Redesigning a minibinder against VraR

The target is the response regulator protein VraR from an Anaerolineales bacterium.

Target sequence: MITIVIADDHPIARAGIHNLLSSDPDLIIVGEAENGMEAQELVEKLRPDILLLDLKMPGPRPADIERHVRTNYPETITLVLTAHDRDVYLADMIAAGVRGYFSKSVRGETLIKAIHRAVEGESLITNEQMERVKHWQESRNGKREELTEREMEILFLMCRGFNNASISKELGITRRTTAFHITNMLKKLGVNSRQKAITWAYENLMDDFHFG

Starting binder: MSEESEEERDRRRRRRSLKRFIRKELKEMDKEAKGFDDSEVRAQYNFIKNKILRELEEVDDNDRDSLYKLLRKLFFLYFFFVKELLREAEKKSS

A model of the two together, with the target as the first chain:
């Protein structure tokens, strides 16, 4: 008997997964969560063998959910099931400790087999996925999550279309100081232009908000 | 008096400046958000904005991580705002 919590904020997706997993009598769905806070609460309460985690839900960042689970409930194995297969999400979740990372288009038979293999102690992260993470890490060089408060302010003003002179005036710093912060910020983000930094912000900072 | 002490004072000033920055940017966005026609979009904007403001009033000036998270929420609100402006522009060009 393998106990499973499903965490996905789309009711139709949850129902489809429920029906698929019901075809295997060894798999028992013990709870369903529609946001990250519920997912953490159900893992604490029910101590499932498997957490099937969607990446796009209100609440804590999925990587933070997994770090919490791995630290406090190490017998719970997390498998990601997502429509959003981007290198940054894959890298974050692998670093957090997930045992598998699957597209929602995965065949149901494959997912059921993966659940059984994960309970038996297998990591389901593929060599292709590890190469994607390695390539992504090599292209980024450094800790992007560690932008300073000043660098974040400057990035925000850049997103709003401010040039270096306007940024300097707005923040009460010299143009030389502004340029210094931008150079450091671009290096930390692993990008080589203002436009790429703005694109990075669009792609990466919308995922930090939990809207419930 | 040591340089570490001066650096600590400078960091505290910067965190107070960060709170002022967030408030200022919310006020600027608020002026432009009054132009949204869709009442549901305005309600969503106001909900997020008011959540940021409430958290900003409660956060300790020494709690850098919480201030940093609020700045991230400001990014989210701005990108939500830009996305909704683009949707309105698409409707007008159709």
């Amino acid at each position: 008997m393998i106990t499973i919590v499903i965490a996905d904020d789309h009711p139709i997706a949850r129902a489809g997964i429920h029906n698929l997993l019901s075809s295997d009598p060894d798999l028992i769905i013990v709870g369903e969560a529609e946001n990250g806070m519920e997912a953490q609460e159900l893992v604490e309460k029910l101590r499932p063998d498997i957490l099937l985690l969607d990446l796009k839900m209100p609440g804590p960042r999925p990587a933070d959910i997994e770090r919490h689970v791995r630290t406090n409930y190490p017998e719970t194995i997390t498998l990601v099931l997502t429509a959003h297969d981007r290198d940054v999400y894959l890298a974050d979740m692998i670093a957090a400790g997930v045992r598998g990372y699957f597209s929602k288009s995965v065949r149901g038979e494959t997912l059921i087999k993966a659940i059984h293999r994960a309970v038996e102690g297998e990591s389901l992260i593929t060599n292709e996925q590890m190469e994607r993470v390695k390539h992504w890490q090599e292209s980024r060089n450094g800790k992007r999550e560690e932008l300073t408060e000043r660098e974040m302010e400057i990035l925000f003003l850049m997103c709003r279309g401010f040039n270096n002179a306007s940024i300097s005036k707005e923040l009460g710093i010299t143009r030389r100081t502004t340029a210094f912060h931008i150079t450091n910020m671009l290096k930390k983000l692993g990008v080589n232009s203002r436009q790429k930094a703005i694109t990075w912000a669009y792609e990466n900072l919308m995922d930090d908000f939990h809207f419930g | 008096m040591s340089e570490e002490s001066e650096e600590e004072r400078d960091r505290r000033r910067r965190r107070r400046s960060l709170k002022r920055f967030i408030r200022k940017e919310l006020k600027e966005m608020d002026k432009e958000a009054k132009g949204f026609d869709d009442s549901e979009v305005r309600a969503q904007y106001n909900f997020i904005k008011n959540k940021i403001l409430r958290e900003l009033e409660e956060v300790d000036d020494n709690d850098r991580d919480s201030l940093y998270k609020l700045l991230r929420k400001l990014f989210f609100l701005y990108f939500f705002f830009v996305k909704e402006l683009l949707r309105e522009a698409e409707k007008k060009s159709s």

All structures and effects are computed, not measured, and each outcome comes from comparing predicted interfaces.

The first candidate carries S17R, G35A, Q44R and F76Y. Binder S17 grazes target E153, F76 rests on target M206 and F209, and G35 and Q44 make no lasting contact. The prediction is that binding is up, and this becomes the incumbent. R17 forms a salt bridge with target E153, despite lying against the like-charged R150, and Y76 extends to target F211. Either could explain the gain.

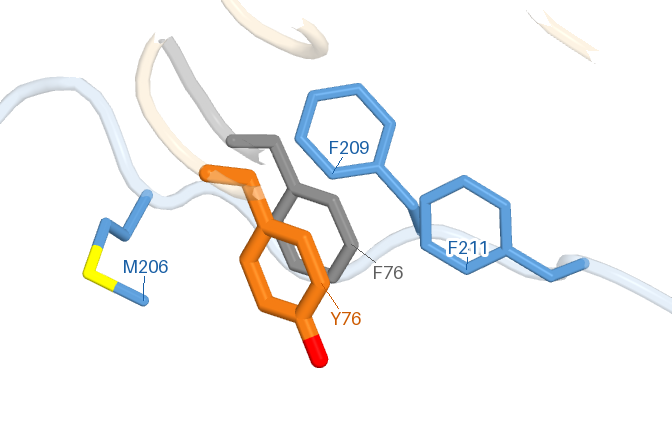
F76Y beside target M206, F209 and F211, with the old side chain gray, the new one orange and target residues blue. Throughout, dashed lines are the polar contacts of just the one model drawn; the text goes by what most predictions agree on, which may be fewer bonds.

Next come F21D, E25Q, R72K and F75L. Binder F21 lies on target E153, F156, L157 and L171, while F75 sits among target L155, F156, C159, A201 and L205. E25 pairs with target R160, and R72 hydrogen-bonds to the target backbone at N204. With these replacements, predicted affinity falls sharply. No reliable pose emerges, plausibly because two rings leave a largely hydrophobic surface and one gives way to a charge.

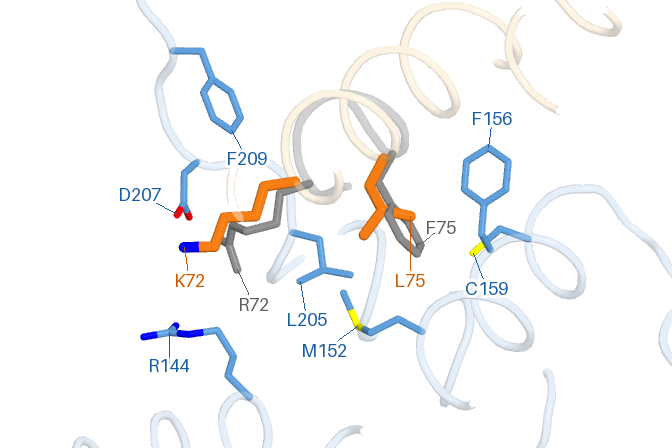
F75L and R72K, overlaid on the earlier pose, near target F156, C159 and L205.

F21V and L71Y alter the binder ring beside target F156 and L157 and the leucine touching target M152. Applied to the incumbent, the pair strongly disfavors binding in the model, which finds no dependable placement. Valine keeps position 21 hydrophobic but may be too short, and tyrosine may crowd M152.

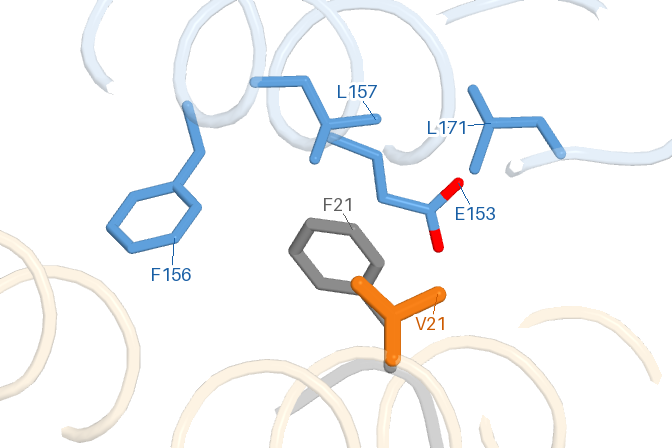
F21V, overlaid on the earlier pose, with target E153, F156, L157 and L171.

The following candidate combines F21K, Y68N, L74F and F75L. Besides the two phenylalanines, it replaces binder Y68, which hydrogen-bonds to the target backbone at L147 and E149, and L74, which leans on target F156. The binder is now expected to bind far less readily, and its position is uncertain. Losing both rings again is a likely cause, though the other replacements may contribute.

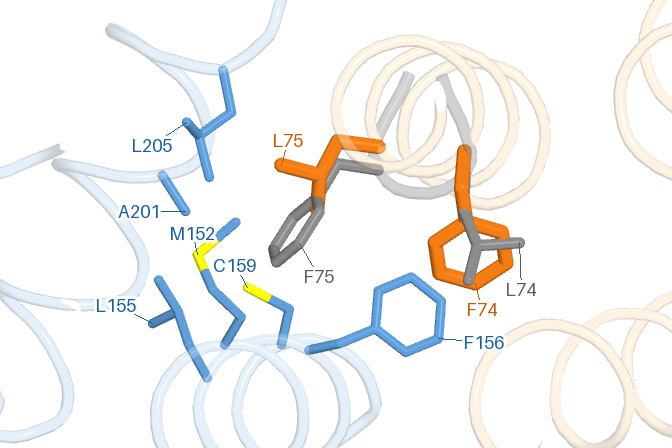
F75L and L74F, overlaid on the earlier pose, near target L155, F156, C159 and L205.

E28D, R64I, L74G and F79L follow. Binder E28 and R64 only brush target R160 and L147, respectively, while L74 meets target F156 and F79 nestles among target C159, A201, Y202 and M206. In predicted binding, this candidate is much inferior to the incumbent, with no credible pose. Shrinking positions 74 and 79 probably removes packing, and glycine may also loosen the third helix.

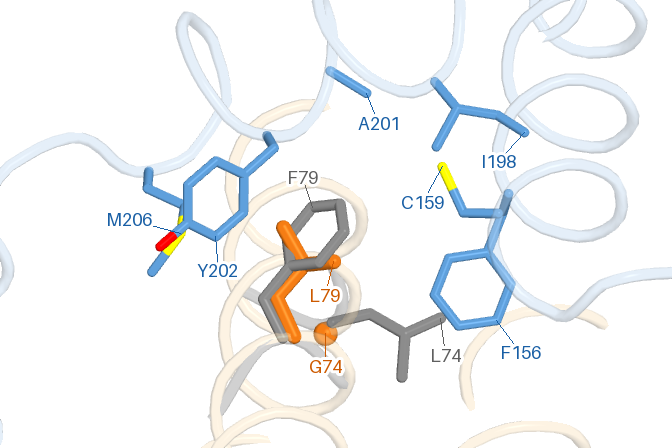
F79L and L74G, overlaid on the earlier pose, near target F156, C159, Y202 and M206.

Another candidate makes E25D, Y68R, F75P and F79M. Binder E25 holds the salt bridge to target R160, Y68 touches target M152, and F75 and F79 share target C159 and A201. The computed call is that binding is far down, and the model cannot settle on a complex. Both rings are gone, and proline, which lacks a backbone NH, likely disrupts the helix that presents them.

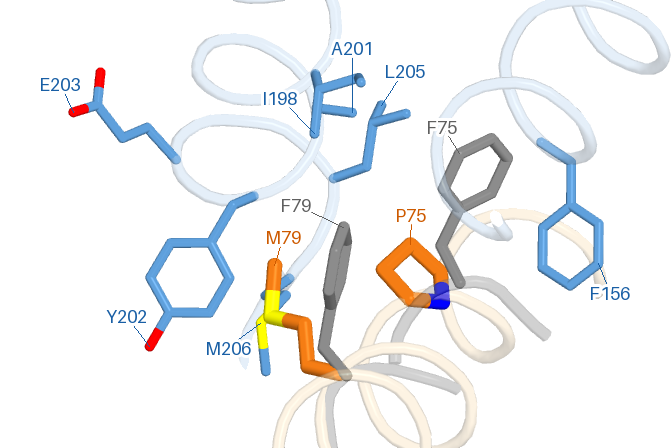
F75P and F79M, overlaid on the earlier pose, near target F156, A201, L205 and M206.

R17Y, I48L, R72H and L74Y arrive together. Binder R17 pairs with target E153, I48 touches target F211, R72 lies along target L205, and L74 adjoins target F156. Affinity is predicted to decrease steeply, and no trustworthy pose remains. Lost arginine interactions or excess bulk at position 74 could be responsible.

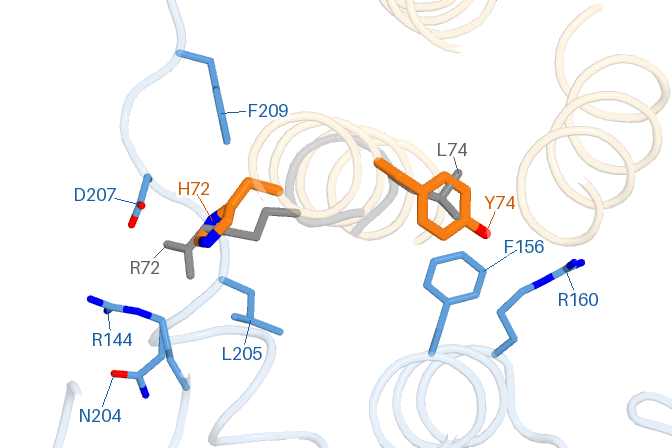
R72H and L74Y, overlaid on the earlier pose, near target F156, R160, N204 and L205.

I48M and K73G change binder residues that rest on target F211 and F209, respectively. The pair is predicted to favor binding, and both are carried forward. M48 stays on F211 and G73 only skims the two rings, while binder I52 and K69 newly meet F211 and F209. A flexible methionine and the room left by lysine may let this target loop settle closer.

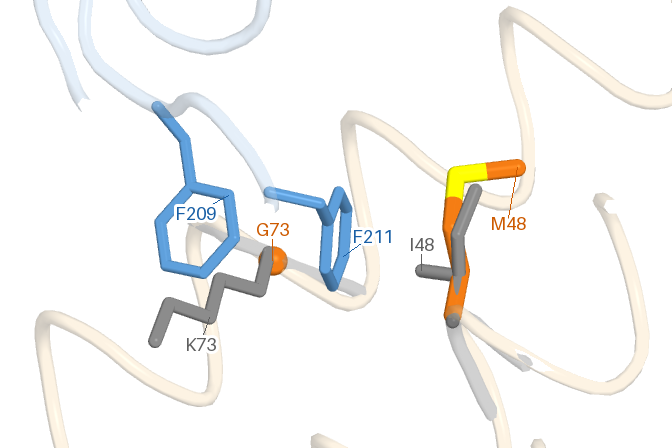
I48M and K73G by target F209 and F211, with the old binder overlaid on the new pose.

The next set is E32R, Y68E, L74S and Y76K. Binder E32 grazes target R160, Y68 bonds to the target backbone at L147 and E149, L74 contacts target F156, and Y76 covers target M206 and F211. The modelled binder now engages the target much less readily, in a shifted pose. S74 gains hydrogen bonds to R160, but E68 loses the backbone bonds, K76 hardly reaches the target and R32 has no stable partner. The new polar contacts apparently cannot repay what the tyrosines and leucine supplied.

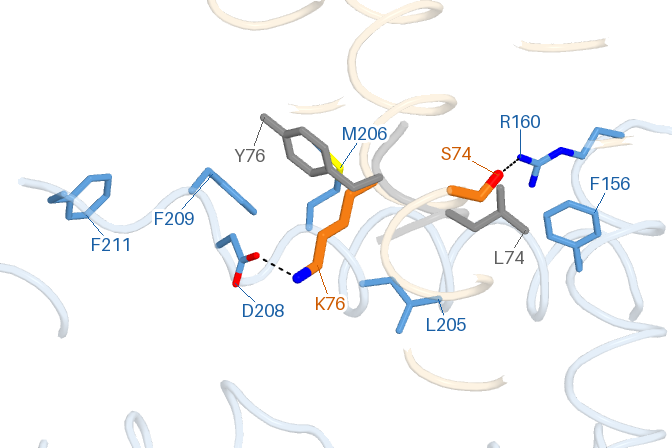
Y76K and L74S near target F156, R160, L205 and M206.

R17I and L18K act on the first helix, where binder R17 lies against target R150 and L18 against target E149 and E153. For predicted binding, they leave the candidate inferior to the incumbent. I17 loses touch with the target, and K18 forms a salt bridge with E153 but approaches the positive R150. Binder R14 also loses its bridge to E149. Charge repulsion may offset the new pairing, though the two replacements cannot be separated.

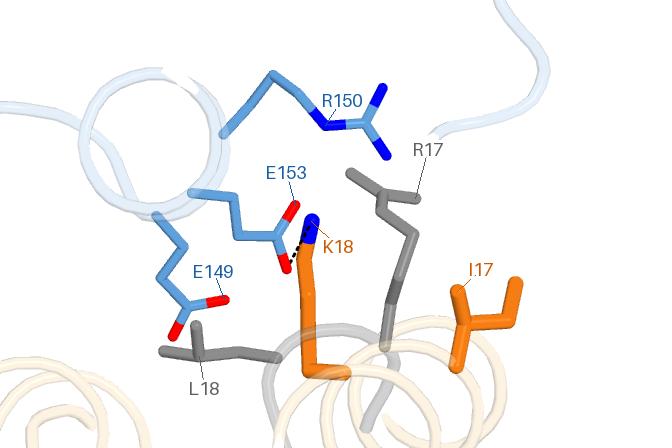
L18K and R17I with target E149, R150 and E153.

L18T and K83R replace that same binder leucine beside target E149 and E153, along with a lysine that has no regular partner. Here the forecast is that binding is up, making this the incumbent. T18 hydrogen-bonds to E153, and R83 lightly touches target M206. Binder R64 gains a salt bridge to E149, while R14 and Y68 lose their hold on that residue. A small, neutral hydroxyl may suit this acidic spot without repelling target R150.

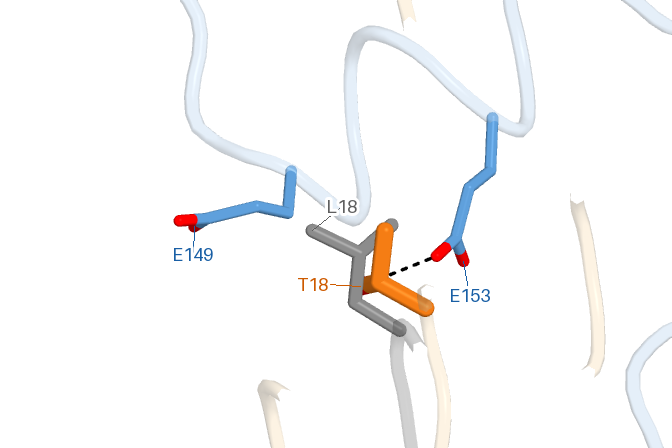
L18T with target E149 and E153.

Then come E25M, E28V, Y68M and F80W. Binder E25 touches target F156 and pairs with R160, but sits near the like-charged target E170. Y68 meets target M152 and the L147 backbone, while E28 and F80 skim target R160 and M206, respectively. Affinity will probably increase, according to the model, and all four are kept. M25 spreads over target F156 and L157, M68 lies on target E149 and M152, V28 stays marginal and W80 makes no lasting contact. Hydrophobic packing and relief from E170 may outweigh the lost polar bonds.

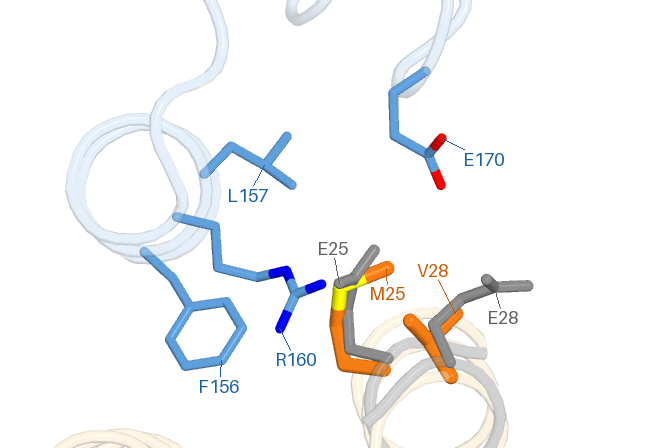
E25M and E28V near target F156, L157, R160 and E170.

R17W, L74Y, F79P and W80A are tried next. Binder R17 is near target R150, L74 is on target F156, F79 lies between target C159 and Y202, and W80 has no steady partner. The set heavily disfavors binding in the prediction, leaving no convincing pose. Proline at 79 is a strong suspect, since it removes a well-packed ring and strains the helix, but Y74 may also interfere.

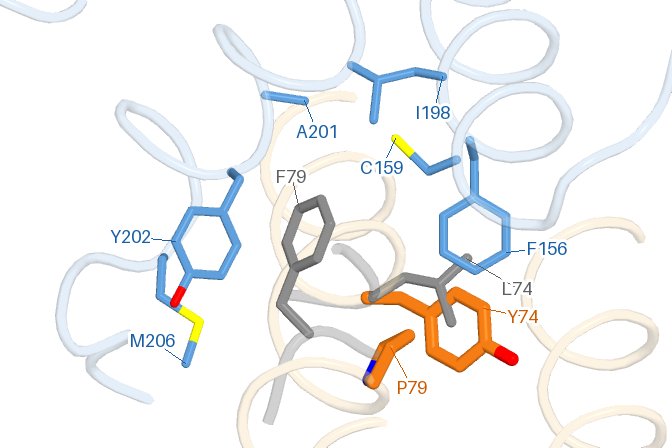
F79P and L74Y, overlaid on the earlier pose, near target F156, C159, Y202 and M206.

I22V and S94Q change binder residues that make no sustained contact with the target. The binder is expected to bind about as before, so the incumbent stays. Neither new side chain engages the target, which likely explains the indifference.

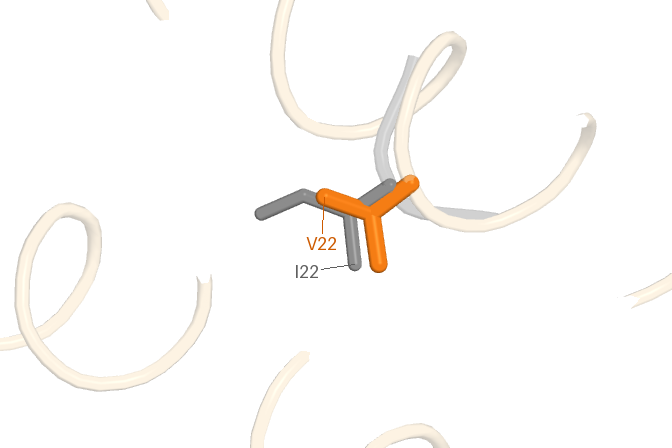
I22V, with no target residue near enough to draw.

M1S and M29L replace the binder's free first residue and a methionine that grazes target R160. Predicted binding is on par with the incumbent, and neither is kept. S1 and L29 have no lasting contacts, suggesting that the touch on R160 matters little.

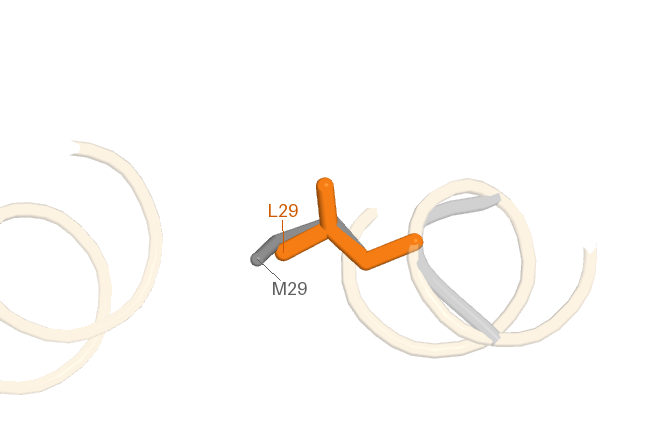
M29L, with the old binder overlaid on the new pose and no target residue near enough to draw.

M29L returns with R83M. Binder M29 brushes target R160, and R83 in the incumbent hydrogen-bonds to target Y202. The computed call is that binding is essentially flat, and the incumbent stands. L29 again stays clear, while M83 packs against target M206, perhaps an even trade for the hydrogen bond.

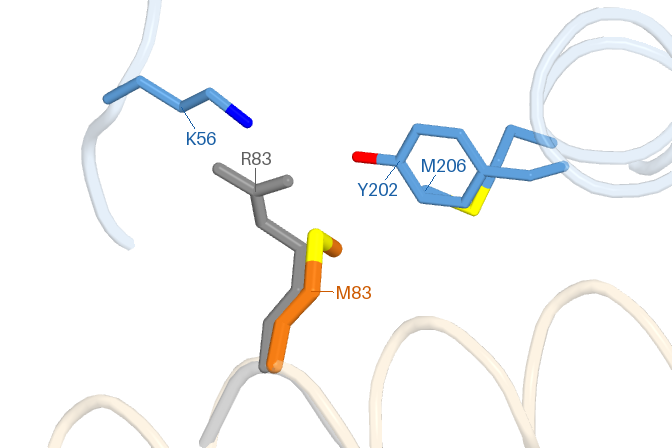
R83M near target Y202 and M206, with the old binder overlaid on the new pose.

The best design carries S17R, L18T, E25M, E28V, G35A, Q44R, I48M, Y68M, K73G, F76Y, F80W and K83R. It is predicted to bind far better than the start, with a confidently modelled interface.

Final binder: MSEESEEERDRRRRRRRTKRFIRKMLKVMDKEAKAFDDSEVRARYNFMKNKILRELEEVDDNDRDSLMKLLRGLFYLYFWFVRELLREAEKKSS

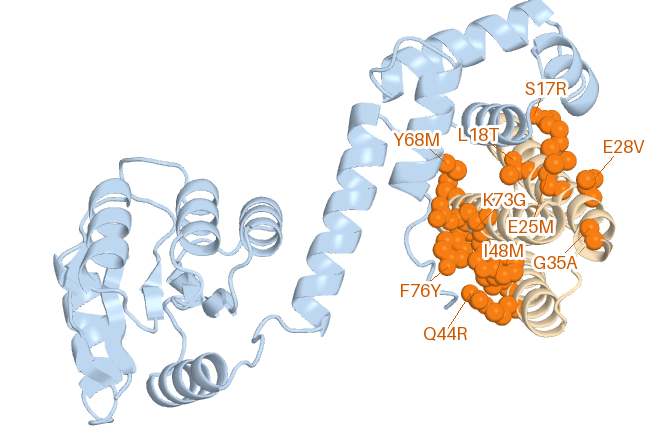
The final complex, with the target pale blue, the binder pale orange and side chains that differ from the start as orange spheres.

For this target, the predictions favor a hydrophobic center in which binder F21, L74, F75, Y78 and F79 cover the surface around target F156, L157, C159 and A201. Every candidate that alters 21, 74, 75 or 79 fares much worse, though always with other replacements present. Methionine appears to suit binder positions 25 and 68 beside this center, as well as 48 against target F211, and an aromatic ring suits 76 by target M206.

At the rim, the predictions favor polar partners: binder T18 for target E153, R64 for target E146 and E149, K24 for target E170 and E32 for target R160. They also support keeping binder R17, while 83 accepts arginine or methionine. They argue against smaller or charged residues in place of the central rings, proline in the third helix, and added positive charge at 18 near target R150.